# Nanobody replacements against a Brassica S-protein homolog

Target, an S-protein homolog from Brassica: MNRLIAFMFISAMFFGLNEACKKNIVMISNQLYSSRGNLLIECSDNKGKFSSNLLSFDASPFIISFSDYRWPKETRWDCTISHGENNKFYYDLQVYHANFQRCGQFRSWIAKDDGIWFTESYEDPAGFVLPWKTRT

Starting nanobody: QVQLVESGGALVQPGGSLRLSCAASGRTSDISFMRWYRQAPGKEREWVAYIDVIRGGTLYEDSVKGRFTISRDDARNTVYLQMNSLKPEDTAVYYCAALLAGDVDSELYWGQGTQVTVSS

Predicted complex (target, then binder):
């Protein structure tokens, strides 16, 4: 067997593997057009990675960029998203879940005055999915 | 690391057009987003446009939708901001920024800025 051919196959496999799996993105936007208030975002994954932000109304979207865990471990990101006086409006939300490693996934969550809107695509309009809860 | 250099800022009349460029160098294969921000005198820096380098999607701040277009030339590691129907309110220093894969939003890399002035 030709050693040069085997080297080329190994190199091609290595390069393909290194460039095949693009990072996933969870995006959270503040579109509280009526109140123009800040959005408190507190997120964690199932291994204790933590990311948080106090996102002003006119700020760019908050972004989490990550890779899925390798099988057999699932990947989960959960966020508490809050706004209003004393953060009285909120939702505890699973923003991402995968049972096996995927690549290049996109999840866009949008906080509006009536609740939370969602899309998995830049091309598709977001749809209403959840009304705000209220703390007592 | 990543280095970003903006160019194309100029003085233009209201209603005019201008194209900004942002050339990226260094570890450019790690970039996940390219962004434009602007800062007017006495104001906080505000976002203008995003491009998702991986998926190609674009996002615009409301006041620039329909007037500004962000685009990318993969071969040249360059991002553009085409600005049409310019208004005096668009006067600002425009900054390019990059988000690397594996980073959270707070770890942006910034260019030096380029001045855009819209005045009669």
């Amino acid at each position: 067997m030709n050693r040069l051919i085997a080297f080329m196959f190994i190199s091609a496999m290595f390069f393909g593997l290194n460039e095949a799996c693009k990072k996933n993105i969870v995006m959270i936007s503040n579109q509280l057009y009526s109140s123009r208030g800040n959005l408190l975002i507190e997120c964690s994954d199932n291994k204790g990675k933590f990311s948080s932000n106090l996102l002003s109304f006119d700020a760019s979207p908050f972004i989490i960029s990550f890779s899925d865990y390798r099988w057999p471990k699932e990947t989960r990101w959960d966020c508490t998203i809050s706004h209003g006086e004393n953060n009285k409006f909120y939702y505890d939300l699973q923003v991402y879940h995968a049972n096996f490693q995927r690549c290049g996934q996109f999840r866009s969550w949008i906080a509006k005055d009536d609740g939370i809107w969602f899309t998995e695509s830049y091309e598709d309009p977001a749809g209403f999915v959840l009304p705000w809860k209220t703390r007592t | 690391q990543v280095q970003l250099v903006e160019s194309g800022g100029a003085l233009v009349q209201p209603g005019g057009s201008l194209r900004l460029s942002c050339a990226a160098s260094g570890r450019t294969s790690d970039i996940s987003f390219m962004r434009w921000y602007r800062q007017a005198p006495g104001k906080e820096r505000e976002w203008v446009a995003y491009i998702d380098v991986i998926r190609g999607g674009t996002l615009y701040e409301d006041s620039v939708k329909g007037r500004f277009t962000i685009s990318r030339d993969d071969a040249r590691n360059t991002v553009y901001l085409q600005m049409n129907s310019l208004k005096p309110e668009d006067t600002a220093v425009y900054y390019c920024a990059a988000l690397l894969a594996g980073d959270v939003d707070s770890e942006l890399y910034w260019g030096q800025g380029t001045q855009v002035t819209v005045s009669s």

The site spans strands carrying target Ile25, Met27 and Ile63, and loops carrying Lys22, Lys23, Asp58 to Pro61, and Tyr122. The binder starts with Phe33 of CDR1 on the hydrophobic strand residues, framework Trp47 against target Ala59 and Ser60, and CDR2 stretched across strands and loops.

All structures and binding effects here are inferred by computation, not observed. Numbering runs sequentially along each chain rather than by an antibody scheme. The parent sequence is always the best design so far, and every replacement is in the binder.

## G57L

Gly57 in CDR2 grazes target Tyr122. Set against the parent sequence, the G57L variant is predicted to bind far more weakly. It has no reliable pose; leucine may crowd the tyrosine or strain a turn that needs glycine.

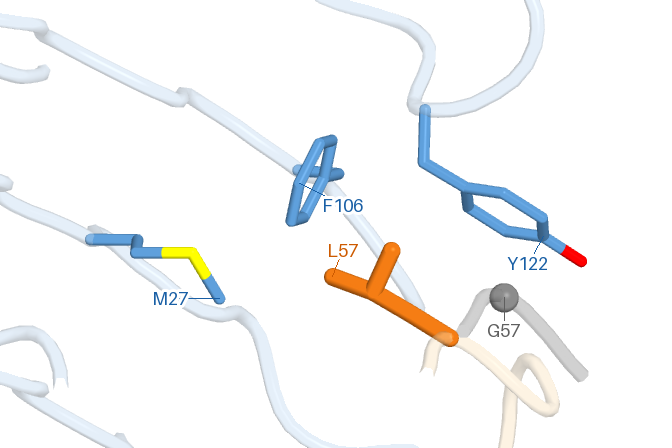
G57L, with the old residue in gray, the new in orange, and target Met27, Phe106 and Tyr122 in blue. These views use one predicted model apiece and draw its polar contacts as dashes; the description keeps to bonds found in a majority of the models.

## D103E

Asp103 in CDR3 lightly touches target Ser65. Given D103E, the variant is expected to roughly equal the parent sequence in binding, and it is not kept. Glu103 brushes target Ile63, and binder Ile54 gains contact with target Lys23. Lengthening a loosely engaged acid seems to matter little here.

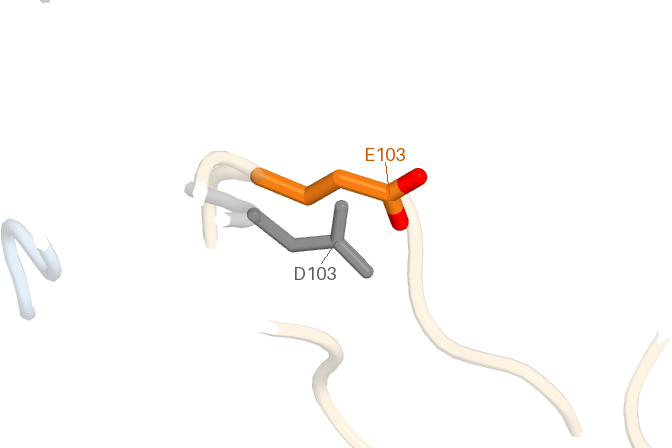
D103E, with no target residue near enough to draw.

## S32D+D103E+V104G

Ser32 has no steady target contact, Asp103 grazes target Ser65, and Val104 rests on target Ser51. Together, these replacements are predicted to strengthen the interaction, and the variant becomes the parent sequence.

Asp32 skims target Ser65, while Glu103 and Gly104 have no steady partner. Binder Tyr50 leaves target Ser60 and takes over Met27 from binder Phe33, and binder Arg55 gains target Phe106. A more flexible CDR3 may let the interface resettle, but no single replacement can be credited.

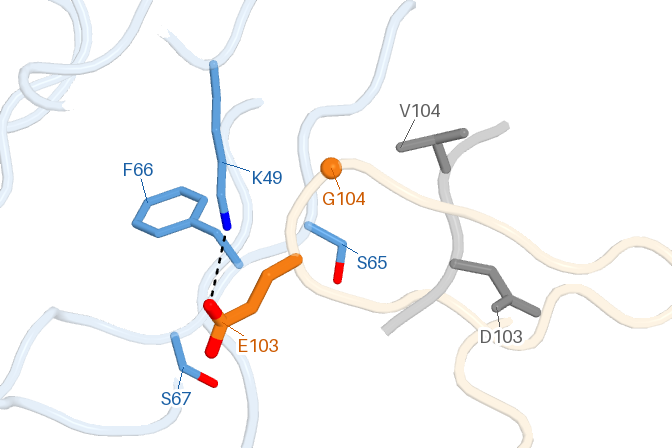
V104G and D103E near target Lys49, Ser65, Phe66 and Ser67, with the old binder laid onto the new pose.

## R55I

Arg55 in CDR2 hydrogen-bonds to the backbone of target Lys23 and Gly104 and lies against Ile25, Phe106 and Tyr122. Relative to the parent sequence, R55I makes a poorer predicted binder. Ile55 keeps that packing and touches target Gly104, while binder Ile54 shifts from target Lys22 to Lys23 and Ile25. The likely cost is the hydrogen bonds, which a hydrocarbon side chain cannot make.

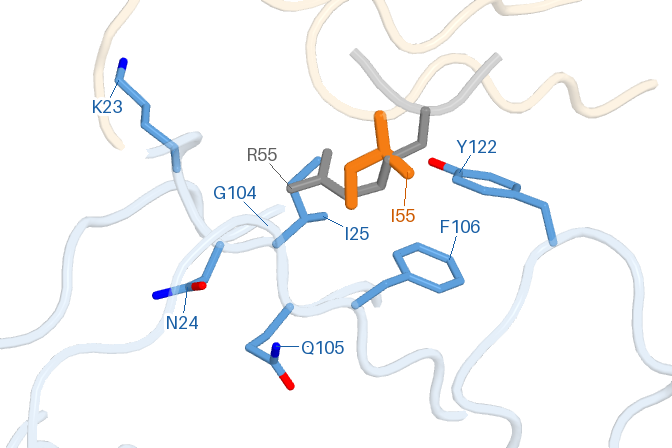
R55I among target Lys23, Ile25, Gly104, Phe106 and Tyr122.

## L59Y

Leu59 in CDR2 sits against target Met27. Owing to L59Y, the modelled complex weakens greatly. No dependable pose emerges, but the larger, rigid ring may not fit where leucine does.

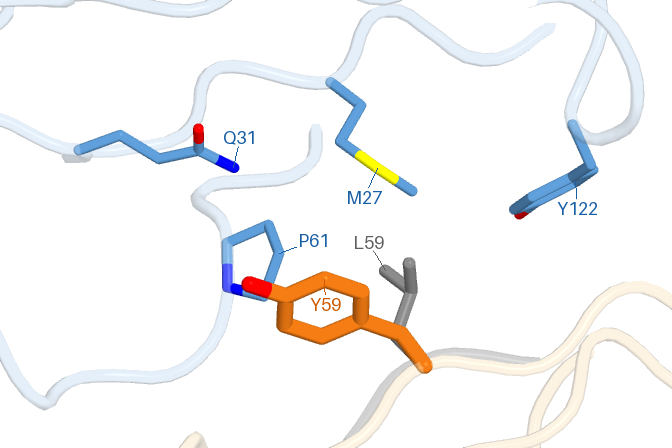
L59Y laid onto the parent's pose, near target Met27, Gln31, Pro61 and Tyr122.

## R55G

Arg55 supplies both hydrogen bonds to the target backbone and packing against Ile25, Phe106 and Tyr122. Compared with the parent sequence, the R55G variant is computed to bind far more weakly. It cannot be placed reliably. Glycine gives up the packing that isoleucine retains, which may explain the larger loss.

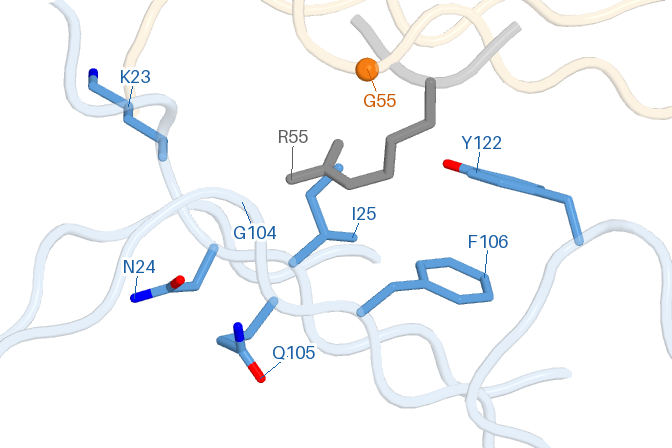
R55G beside target Lys23, Ile25, Gly104, Phe106 and Tyr122.

## L99E

Leu99 in CDR3, initially against target Ile63, has no steady contact in the parent sequence. Given L99E, the variant is expected to surpass its parent in binding, and it is carried forward.

Glu99 also lacks a steady partner. Elsewhere, binder Asp62 gains a backbone hydrogen bond with target Asp58, although their like charges come close. These contacts do not clearly explain the gain.

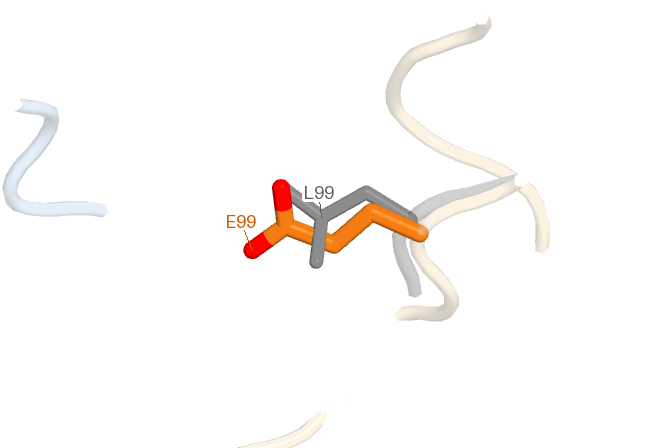
L99E, with no target residue within drawing range.

## L100I

Neighbouring Leu100 likewise has no lasting target contact. The predicted effect of L100I is a stronger interaction, and the replacement is kept.

Ile100 has no steady contact either, but hydrogen bonds to the target backbone appear: binder Trp47 to target Asp58, binder Arg55 to target Gly104, and the backbone of binder Gly102 to target Ser65. Trp47 loses contact with target Pro61. Isoleucine branches close to the backbone, so it may act by shaping CDR3.

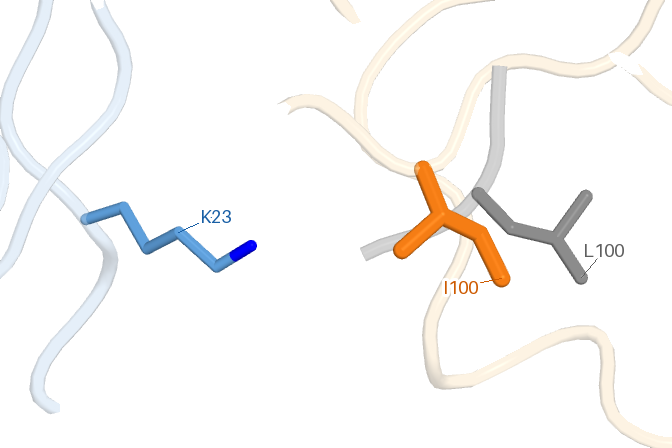
L100I near target Lys23.

## D32S+R55Y+G104K

Asp32 now forms a salt bridge with target Lys23, Arg55 retains its hydrogen bonds and packing, and binder Gly104 skims target Ser51 and Phe62 to Ile64. Relative to the parent sequence, these replacements make a far poorer predicted binder. There is no trustworthy pose. Losing arginine is a plausible cause, though removing the salt bridge or crowding CDR3 could contribute.

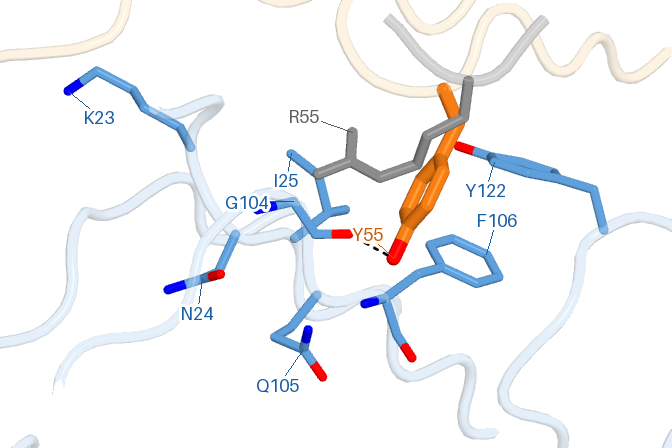
R55Y with target Lys23, Ile25, Gly104, Phe106 and Tyr122.

## D52N+R55S+G102V

Asp52 hydrogen-bonds to target Tyr122, Arg55 to the backbone of target Lys23 and Gly104, and Gly102 to that of target Ser65. With all three replaced, the complex is predicted to weaken sharply. No convincing pose remains. Several polar links are at risk at once, so their contributions cannot be separated.

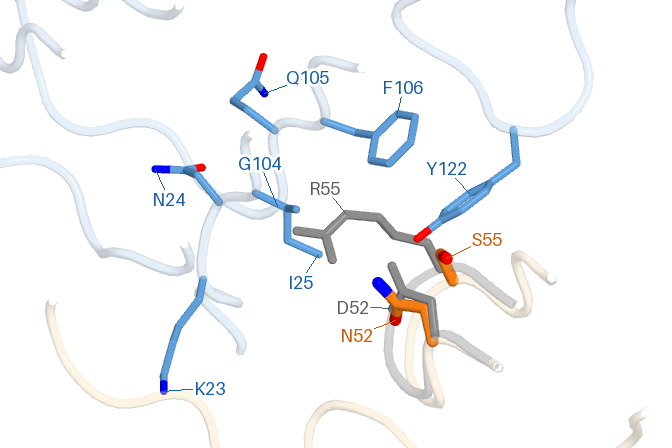
R55S and D52N laid onto the parent's pose, near target Lys23, Gly104, Phe106 and Tyr122.

## G57S

Gly57 still only brushes target Tyr122. Next to the parent sequence, the G57S variant is modelled to bind much more weakly.

Ser57 presses on that tyrosine, while binder Tyr50 loses target Met27 and binder Arg55 loses target Phe106. Even a small side chain appears to disturb the seating of CDR2, through either bulk or backbone preference.

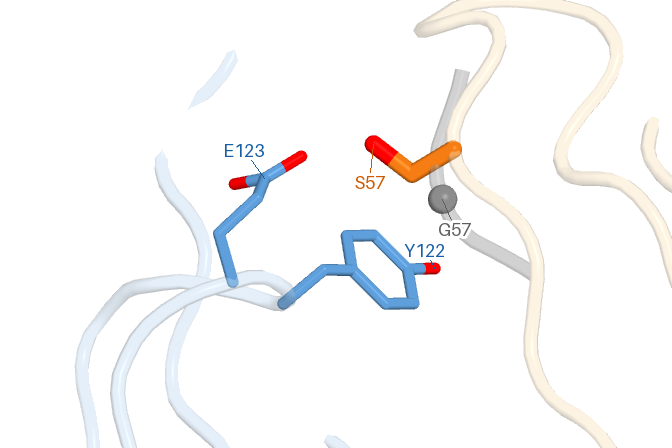
G57S beside target Tyr122 and Glu123.

## I54L+R55Y+E103D

Ile54 rests on target Lys22, and Arg55 holds its usual partners. Glu103 by now forms a salt bridge with target Lys49 and a backbone hydrogen bond with Ser51, and contacts Ile64, Phe66 and Trp77. Given these replacements, the variant is expected to fall short of the parent sequence in binding.

Leu54 only grazes target Lys22, Tyr55 turns to that lysine instead of arginine's partners, and Asp103 keeps the salt bridge. Binder Trp47 and Gly102 lose their hydrogen bonds to the target. The missing arginine contacts are a likely cause, although not isolated here.

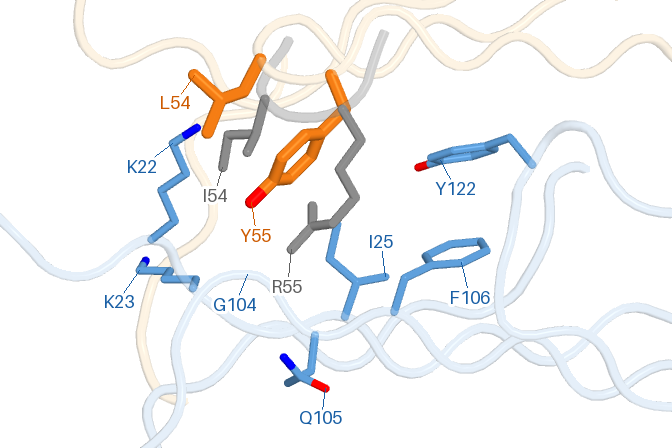
R55Y and I54L near target Lys22, Lys23, Ile25, Phe106 and Tyr122.

## E103D

Glu103, paired with target Lys49 and touching Ser51, Ile64, Phe66 and Trp77, is now shortened on its own. E103D is predicted to strengthen the interaction, and it joins the parent sequence.

Asp103 keeps only the salt bridge. The hydrogen bonds gained with L100I disappear, and binder Trp47 instead leans on target Asp58. Contacts alone do not explain the improvement; perhaps the shorter acid gives up less freedom when it pairs with lysine. The result suggests that the preceding loss comes from I54L, R55Y or both.

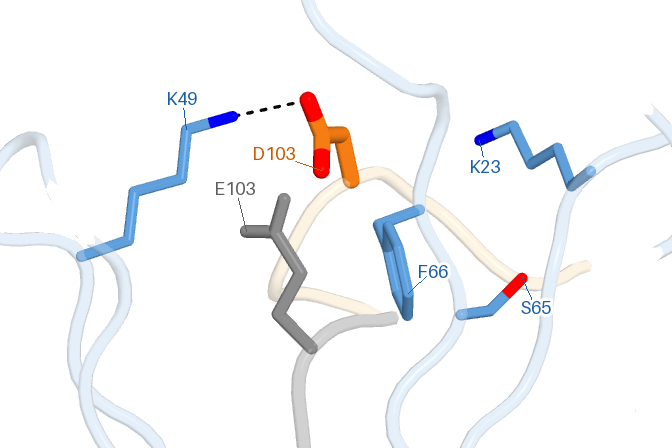
E103D near target Lys23, Lys49, Ser65 and Phe66, with the old binder laid onto the new pose.

## F33Y

Binder Phe33 covers target Ile25 and Ile63. Relative to the parent sequence, F33Y makes a poorer predicted binder. The tyrosine keeps only target Ile63, probably because its hydroxyl suits this hydrophobic patch poorly and shifts the ring.

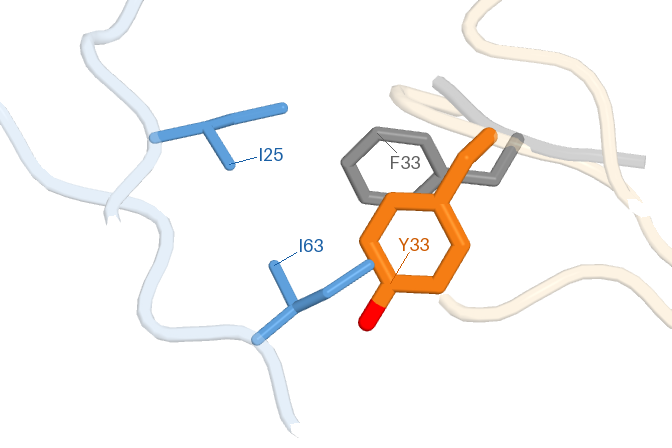
F33Y against target Ile25 and Ile63.

## R55S+G57S+D103F

Arg55 bonds to the backbone of target Lys23 and lies on Ile25, Phe106 and Tyr122. Binder Gly57 grazes that tyrosine, and Asp103 pairs with target Lys49. Owing to these replacements, the modelled complex weakens greatly. No credible pose is found. G57S alone is costly and may suffice, while the other replacements remove the arginine and the charge needed for the salt bridge.

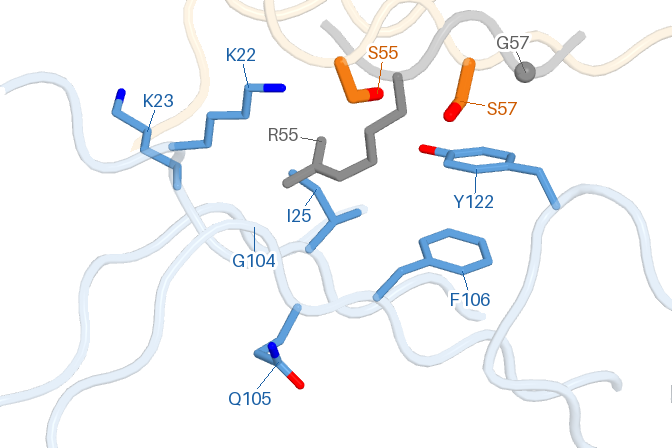
R55S and G57S near target Lys22, Lys23, Ile25, Phe106 and Tyr122.

## G57K

Gly57 makes only glancing contact with target Tyr122. Against the parent sequence, the G57K variant is predicted to bind far more weakly.

Lys57 lies on that tyrosine and forms a salt bridge with target Glu123, but binder Arg55 loses target Phe106 and Tyr122, and binder Asp62 loses packing with target Asp58. The new charge pair apparently cannot repay the disturbance to CDR2.

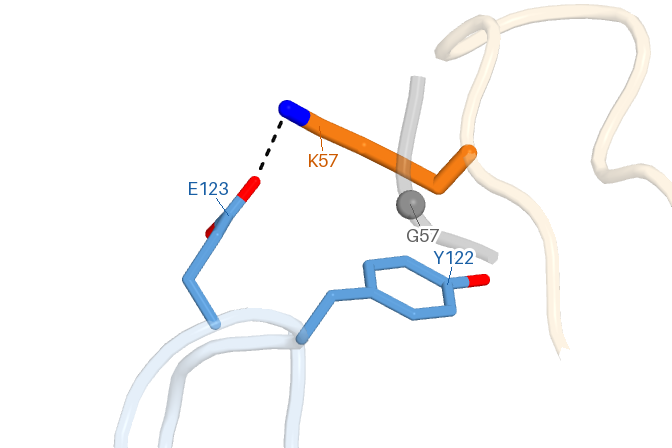
G57K beside target Tyr122 and Glu123.

## The resulting design and what the target wants

The best design is S32D+L99E+L100I+V104G, with position 103 back at its original aspartate. It is predicted to bind far better than the starting nanobody, and its interface is modelled with confidence.

Final sequence: QVQLVESGGALVQPGGSLRLSCAASGRTSDIDFMRWYRQAPGKEREWVAYIDVIRGGTLYEDSVKGRFTISRDDARNTVYLQMNSLKPEDTAVYYCAAEIAGDGDSELYWGQGTQVTVSS

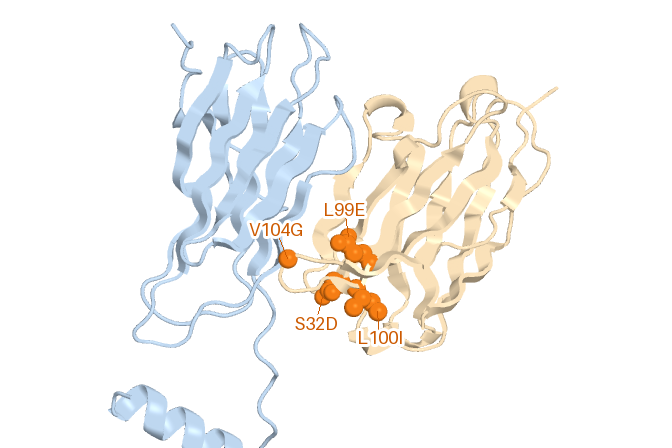
The final complex, with the target pale blue, the binder pale orange, and side chains that differ from the start as orange spheres.

The predictions favor hydrophobic cover for target Ile25, Met27 and Ile63, supplied by binder Phe33, Tyr50 and Leu59. In CDR2, they favor glycine at 57 and arginine at 55, which both packs and hydrogen-bonds to the target backbone. Binder Tyr50 and Asp52 hydrogen-bond to target Tyr122, and binder Trp47 lies along target Asp58 to Pro61, although none of these three is tested alone.

In CDR3, the predictions favor a short acid at 103 facing target Lys49, along with Glu99 and Ile100, whose effects seem indirect. Binder Asp32 and Gly104 are supported only as part of a combination. The changes they disfavor are tyrosine at binder 33 or 59, the loss of Arg55, and a side chain at 57, even one that adds a salt bridge.